Scientist: The target is a type II toxin-antitoxin system VapC family toxin from Bacteroidota: MNGNKVVLDSNIIIYLTKKQVEGTFLLNYDEVYVSIVAYMEVLGFHFTDPQEQQGTEEFLRQVEIIHTDFLIADFVIGYRKTRKIKLPDAITLATARRLNADLITVNEQDFRGLDPLVRIVVPPLIDR

The starting nanobody, numbered sequentially, is: EVQLVESGGGLVQAGGSLRLSCVASGITRISSKMAWYRQPPGNERDWVATIFAEFTRYADSVKGRFTVSRDNAKNTLYLQMNSLEPEDTATYYCWDHRGDIWGQGTLVTVSS

Folding the sequences together gives this model.
Amino acid sequence: MNGNKVVLDSNIIIYLTKKQVEGTFLLNYDEVYVSIVAYMEVLGFHFTDPQEQQGTEEFLRQVEIIHTDFLIADFVIGYRKTRKIKLPDAITLATARRLNADLITVNEQDFRGLDPLVRIVVPPLIDR
Amino acid sequence: EVQLVESGGGLVQAGGSLRLSCVASGITRISSKMAWYRQPPGNERDWVATIFAEFTRYADSVKGRFTVSRDNAKNTLYLQMNSLEPEDTATYYCWDHRGDIWGQGTLVTVSS
């Protein structure tokens, strides 16, 4: 459906760094985005392994970071009036809506049914 | 202005190896999504490999023989070609997804 563009939630980025999700699904997309809030959540994560932190930083340099504008804010406001959803999650979903992008997440339940115009994709987890 | 310059092509015997480079200029950082294509003499341009960040995908005809990689500090994309066959003879192009920009190509000739 929206095969061209994808927004990654923060947990997906952490799972990619820890090799808990196989990342070749990203090659199905022309454009890969991360909201500024997901960026802050990921780099605010306490990595015990400096090589994991360095790899995460390098990955984030290779995606496009999307700042929250008033169009995204309008979507966020609508979502939060409809459902009890954490602000960072609402911003990530709104960013996907604003860009006509898929949202990749490990937890479909957090987003299910909130915006029917955003396709929620859950990639297979790597066993172990 | 963004420019892509391929290099490393040449004449090589079947079974040999070559490493192609694609250097980008006019930008501070190459696109996260880049690809290699090739155009055999008298034929259309064919897809060879795509890279996004560290993740790669290859055409069936080159799997296991070719490896794409990147060095972001040098704004360079690489194609390591091993076990070359005469059918690999082509002009090889790198492609930058974001700018939809092609290089001028580098010729690889594989002799039997």

Colleague: All structures and outcomes here come from comparing computed predictions, not from measurements.

Scientist: What does serine in place of the binder's Arg57 do? This CDR2 arginine lies against target Leu27 and hydrogen-bonds to Asn28 and the Thr24 backbone.

Colleague: The mutant ranks worse than the start, which remains the incumbent. It has no reliable placement; serine is probably too short to reach those partners.

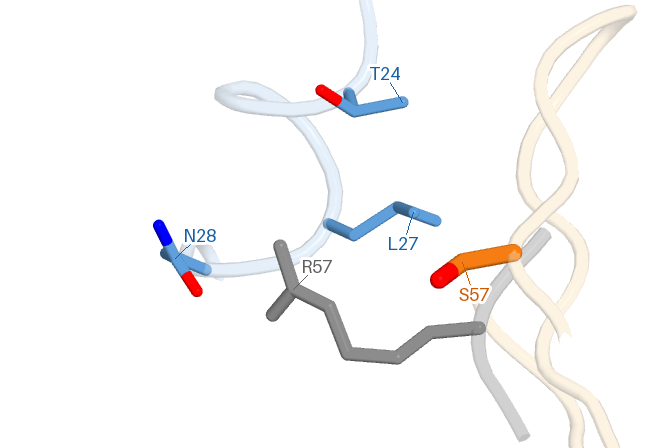
Serine (orange) in place of binder Arg57 (gray), with target Thr24, Leu27 and Asn28 in blue. The close-ups each come from a single predicted structure, whose polar contacts are dashed; some don't hold up in repeat predictions, and the text doesn't count them.

Scientist: And isoleucine in place of that arginine, with tyrosine in place of CDR1's Arg29, which hydrogen-bonds to the target's Arg61 backbone?

Colleague: That ranks far worse, again without a trustworthy pose. Lost hydrogen bonds at either position could be responsible.

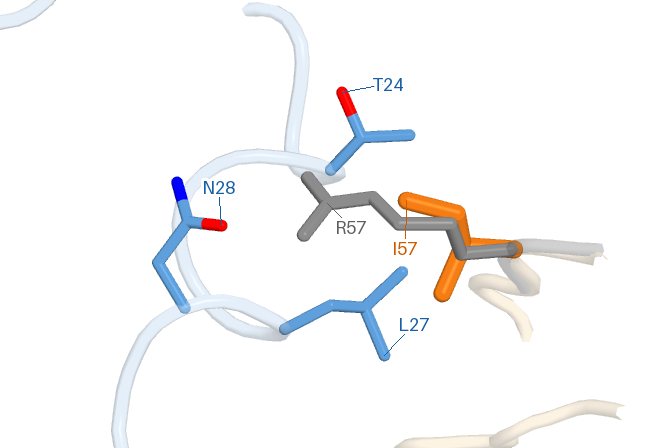
Isoleucine in place of binder Arg57, near target Thr24, Leu27 and Asn28.

Scientist: What about glycine in place of binder Ser31 and tyrosine in place of Phe55? The serine has no steady contact; the phenylalanine covers target Gly23, Leu26 and Leu27.

Colleague: The pair is expected to help and is carried forward. Tyr55 adds target Thr24, and Gly31 hydrogen-bonds backbone to backbone with target Gln62, perhaps through glycine's flexibility. Binder Ser32 lets go of that glutamine, while Glu54 gains a salt bridge to target Lys19.

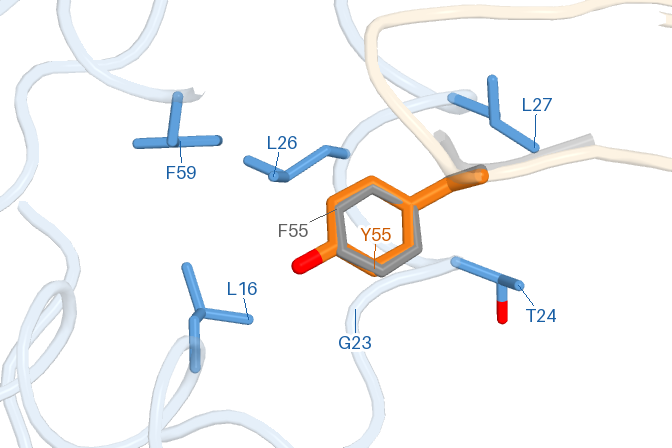
Tyrosine in place of binder Phe55, near target Gly23, Thr24, Leu26 and Leu27.

Scientist: Suppose we put tryptophan in place of that backbone-bonded Gly31, and lysine in place of binder Arg57, which still holds target Thr24, Leu27 and Asn28?

Colleague: This is predicted to weaken binding. Tryptophan only grazes target Gln62, and lysine hardly reaches Leu27 and Asn28. The vanished hydrogen bonds are a likely cause.

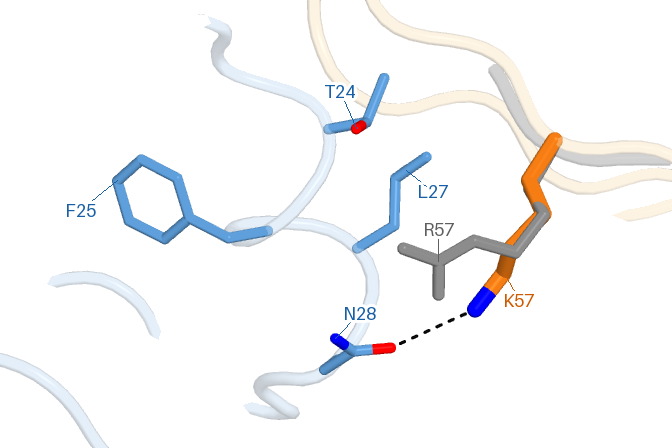
Lysine in place of binder Arg57, near target Thr24, Leu27 and Asn28.

Scientist: How about histidine in place of binder Lys33 and serine in place of Tyr55? The lysine salt-bridges target Asp30 and bonds to the Leu27 and Tyr29 backbones; the tyrosine covers the target helix around Leu26.

Colleague: The mutant ranks far worse and cannot be placed reliably. Presumably it gives up both a charge pair and a broad packing surface.

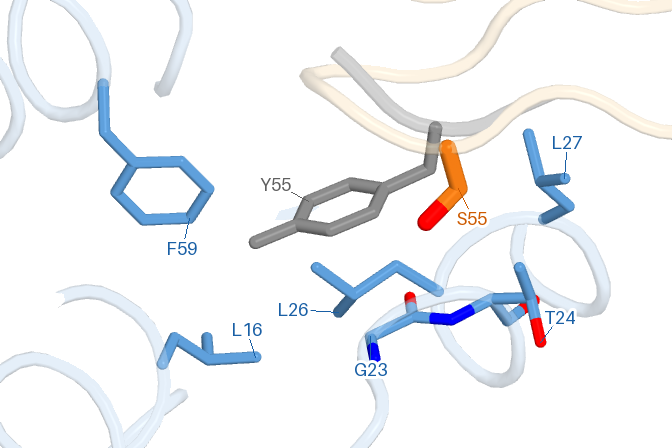
Serine in place of binder Tyr55, laid onto the incumbent's pose near target Leu26 and Leu27.

Scientist: And isoleucine in place of CDR2's Phe52, which touches target Leu26 and Val32?

Colleague: It ranks better and becomes the incumbent. Ile52 keeps both partners and adds target Leu27, Tyr29, Asp30 and Glu31. Binder Gly31 and Lys33 gain backbone hydrogen bonds to target Val32 and Asp30, respectively. Some contacts go, including the Lys19 salt bridge, but the smaller side chain may let the backbones settle together.

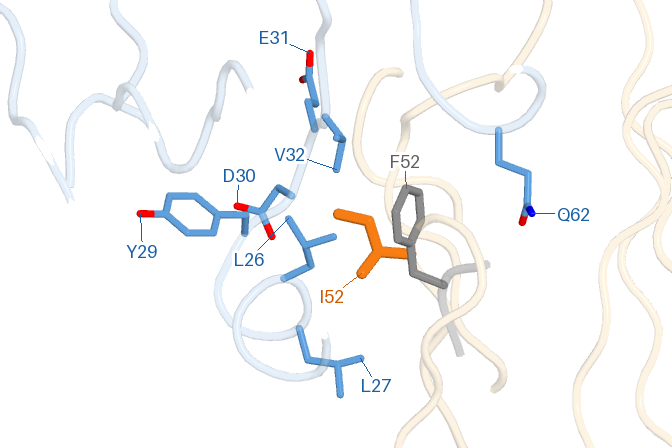
Isoleucine in place of binder Phe52, near target Leu26, Leu27, Asp30 and Val32.

Scientist: What of valine in place of binder Ala53, which just brushes target Phe59 and Gln62, with lysine in place of CDR3's His97, which rests on target Asp30?

Colleague: Together they are predicted to strengthen binding, and both stay. Val53 nestles against target Val32, Phe59 and Gln62, Lys97 keeps the aspartate contact, and the bridge to target Lys19 returns. Valine plausibly fills a hydrophobic gap, though neither substitution is tested alone.

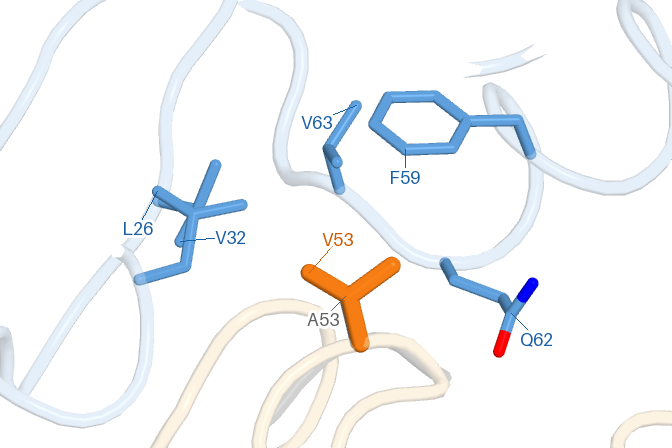
Valine in place of binder Ala53, near target Val32, Phe59 and Gln62.

Scientist: Now the binder takes leucine in place of Arg29, valine in place of Ile30, asparagine in place of Met34 and methionine in place of Glu54. Ile30 touches target Gln62 and Val63, Glu54 bridges to target Lys19, and the others lack steady contacts.

Colleague: This ranks better, so all four are kept. Val30 retains isoleucine's partners, Met54 trades the salt bridge for packing against target Phe59, and Leu29 and Asn34 remain unengaged. Framework Asn72 gains a hydrogen bond to target Gln62, while binder Arg98 loses its bridge to target Glu31. The new packing may contribute, but credit cannot be divided.

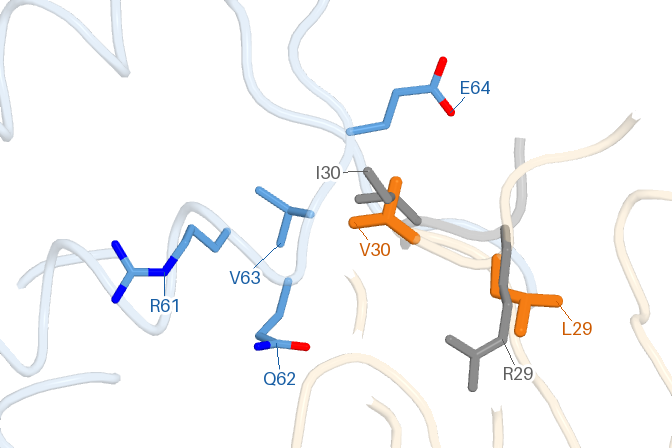
Valine in place of binder Ile30 and leucine in place of Arg29, near target Gln62 and Val63.

Scientist: Consider threonine in place of both Val30 and Ser32, arginine in place of Lys97 and histidine in place of Arg98. On the target, the valine touches Gln62 and Val63, the serine skims Asp30, the lysine rests on it, and the arginine contacts Glu31 and salt-bridges Glu64.

Colleague: The combination is expected to hurt. The threonines change few contacts, Arg97 gains a bridge to target Asp30, and His98 hydrogen-bonds to target Glu31 but loses Glu64. That loss, or added polarity at binder position 30, may outweigh the gains.

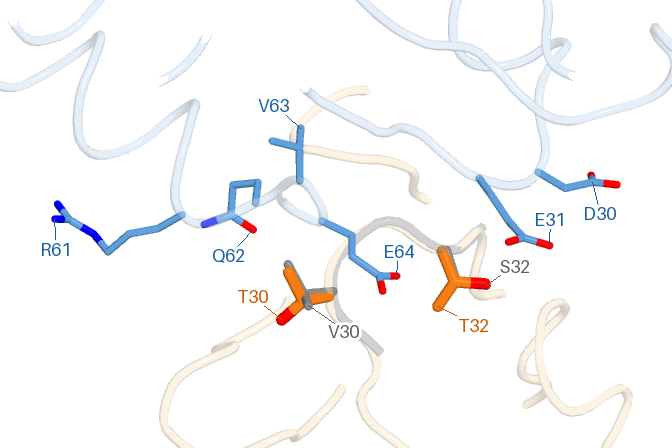
Threonine in place of binder Val30 and Ser32, near target Asp30, Glu31, Gln62 and Val63.

Scientist: What about glycine in place of that same Ser32, and threonine in place of binder Ile52, which sits among target Leu26, Leu27, Asp30 and Val32?

Colleague: It ranks far worse. Gly32 stays marginal, Thr52 holds no steady contact, and binder Val53 loses target Phe59 and Val63. Despite gains elsewhere, threonine seems too small and polar for this patch.

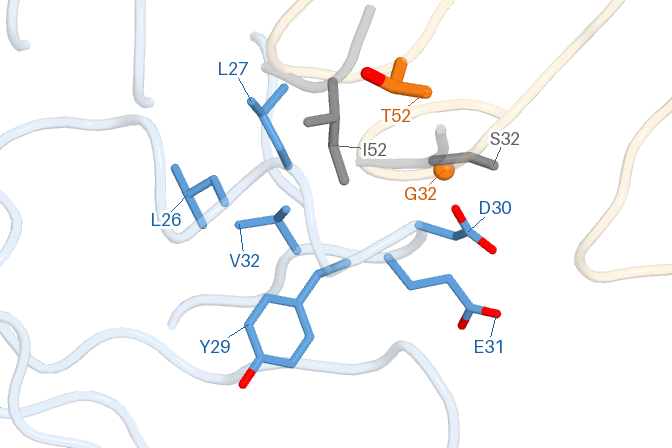
Threonine in place of binder Ile52 and glycine in place of Ser32, near target Leu26, Asp30 and Val32.

Scientist: And leucine in place of binder Tyr55, now spanning target Gly23, Leu26, Leu27 and Phe59?

Colleague: That alone is predicted to weaken binding greatly. Only the leucine contacts survive, suggesting that hydrophobicity is insufficient without the ring's shape.

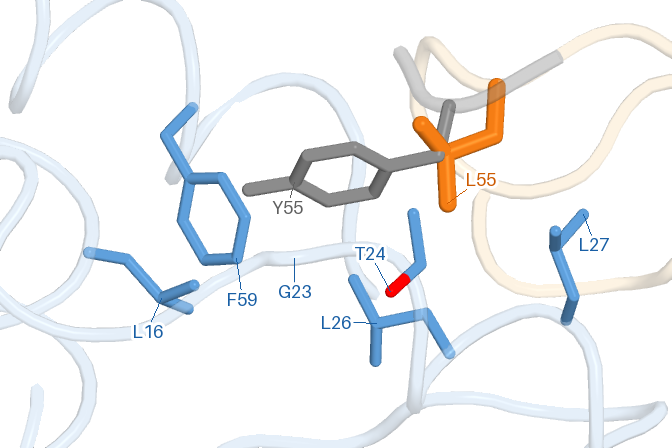
Leucine in place of binder Tyr55, near target Gly23, Leu26, Leu27 and Phe59.

Scientist: What happens with aspartate in place of binder Lys33 and arginine in place of Lys97? Both lysines touch target Asp30; the first also salt-bridges it and bonds to the target backbone.

Colleague: They are expected to hurt badly, and no dependable pose emerges. The new aspartate probably repels the target's.

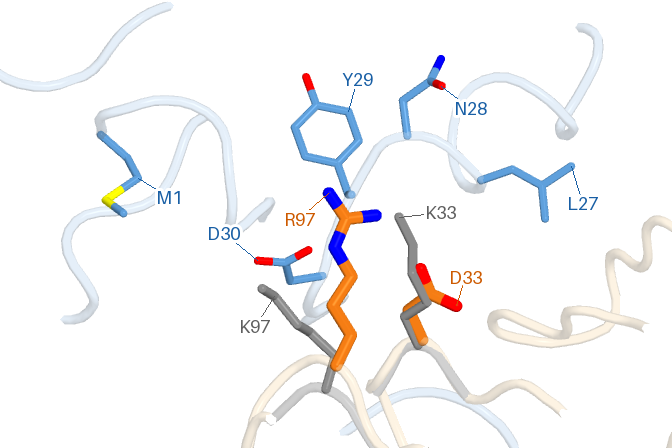
Aspartate in place of binder Lys33 and arginine in place of Lys97, near target Leu27 and Asp30.

Scientist: Take arginine in place of binder Val53, which meets target Val32, Phe59, Gln62 and Val63, plus phenylalanine in place of Arg57, now resting on target Leu27.

Colleague: The mutant ranks far worse, with its placement uncertain. A long, charged side chain likely fits poorly in valine's largely hydrophobic niche, though the phenylalanine may share the blame.

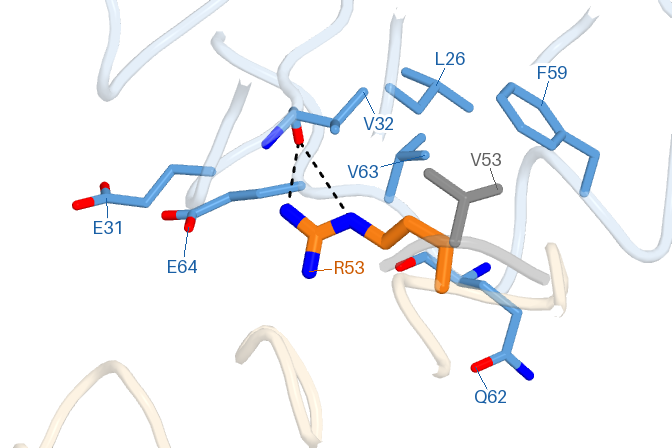
Arginine in place of binder Val53, near target Val32, Phe59, Gln62 and Val63.

Scientist: How about methionine in place of binder Tyr55, on target Gly23, Leu26, Leu27 and Phe59, and threonine in place of Arg98, on target Glu31 and Glu64?

Colleague: Predicted binding weakens sharply. Met55 adds target Thr24 but loses Phe59; Thr98 keeps target Glu31 but loses the Glu64 salt bridge. Either loss could matter.

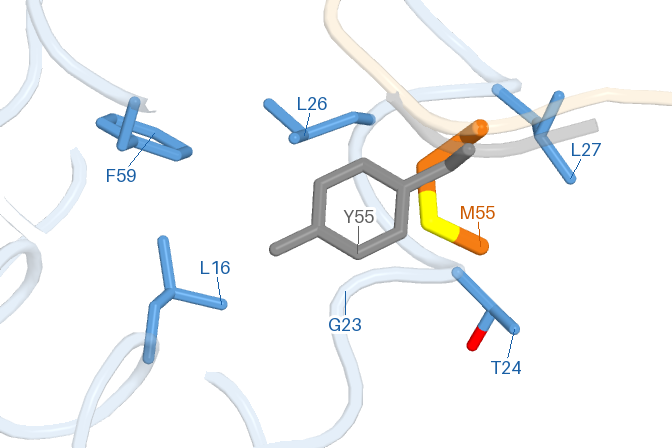
Methionine in place of binder Tyr55, near target Thr24, Leu26, Leu27 and Phe59.

Scientist: Suppose the binder gets asparagine in place of Ser32, threonine in place of Ile52, and lysine in place of both Tyr55 and Arg57? The serine skims target Asp30; the others cluster around target Leu27.

Colleague: This ranks far worse. Asn32 makes only glancing contact, Thr52 and Lys57 disengage, and Lys55 keeps just target Leu27. Much of the hydrophobic packing appears to be dismantled.

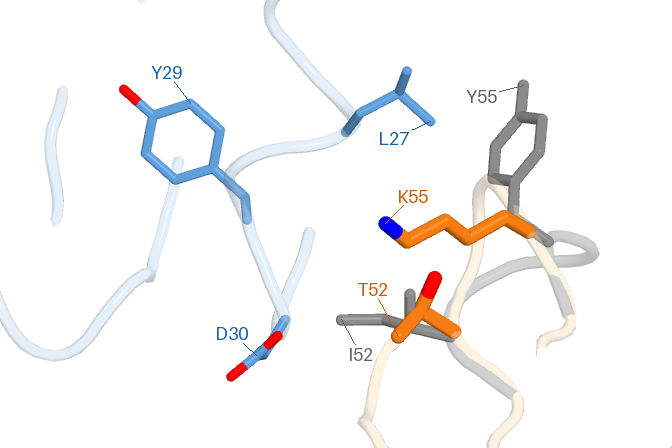
Lysine in place of binder Tyr55 and threonine in place of Ile52, near target Leu27, Tyr29 and Asp30, with the old binder laid onto the new pose.

Scientist: And arginine in place of binder Gly31, whose backbone bonds to those of target Val32 and Gln62?

Colleague: It is expected to hurt severely. Arg31 leans on target Glu64, and binder Arg98 regains a bridge to target Glu31, but both backbone bonds disappear. As with tryptophan, bulk probably keeps the chains apart.

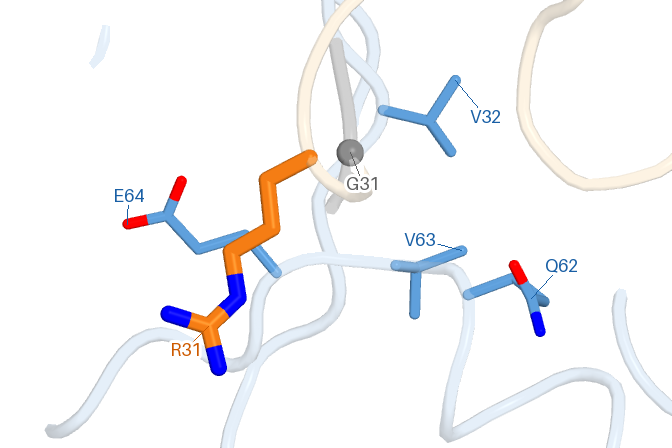
Arginine in place of binder Gly31, near target Val32, Gln62 and Glu64.

Scientist: Which design is best overall?

Colleague: The incumbent carrying Leu29, Val30, Gly31, Asn34, Ile52, Val53, Met54, Tyr55 and Lys97, which ranks far better than the start and has a confidently predicted interface.

Its sequence is: EVQLVESGGGLVQAGGSLRLSCVASGITLVGSKNAWYRQPPGNERDWVATIIVMYTRYADSVKGRFTVSRDNAKNTLYLQMNSLEPEDTATYYCWDKRGDIWGQGTLVTVSS

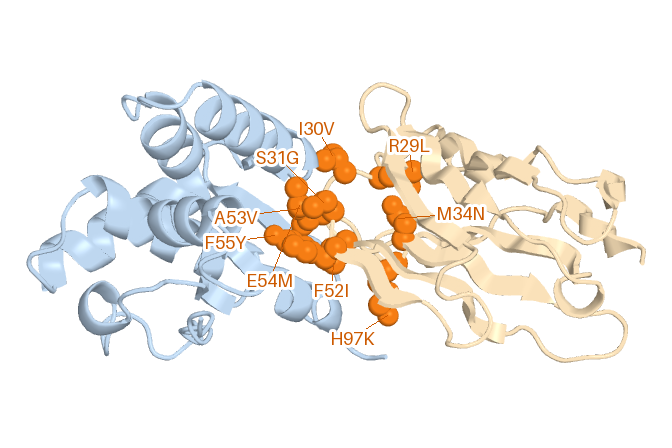
The final complex, with the target pale blue, the binder pale orange and side chains changed from the start as orange spheres.

Scientist: So what does this target want from a binder?

Colleague: The predictions favor a hydrophobic CDR2 against target Leu26, Leu27, Val32 and Phe59: branched, nonpolar residues at binder positions 52 and 53 and an aromatic ring at 55, flanked by Met54 and Arg57. In CDR1 they favor a nonpolar residue at 30, glycine at 31 for backbone pairing, and lysine at 33 facing target Asp30. CDR3's Lys97 and Arg98 meet the target's acidic Asp30, Glu31 and Glu64.

They disfavor bulk at binder position 31, losing the ring at 55 and shortening 57. Judging from combined substitutions only, they also argue against threonine at 52, arginine at 53 and removing the positive charge at 33 or 98.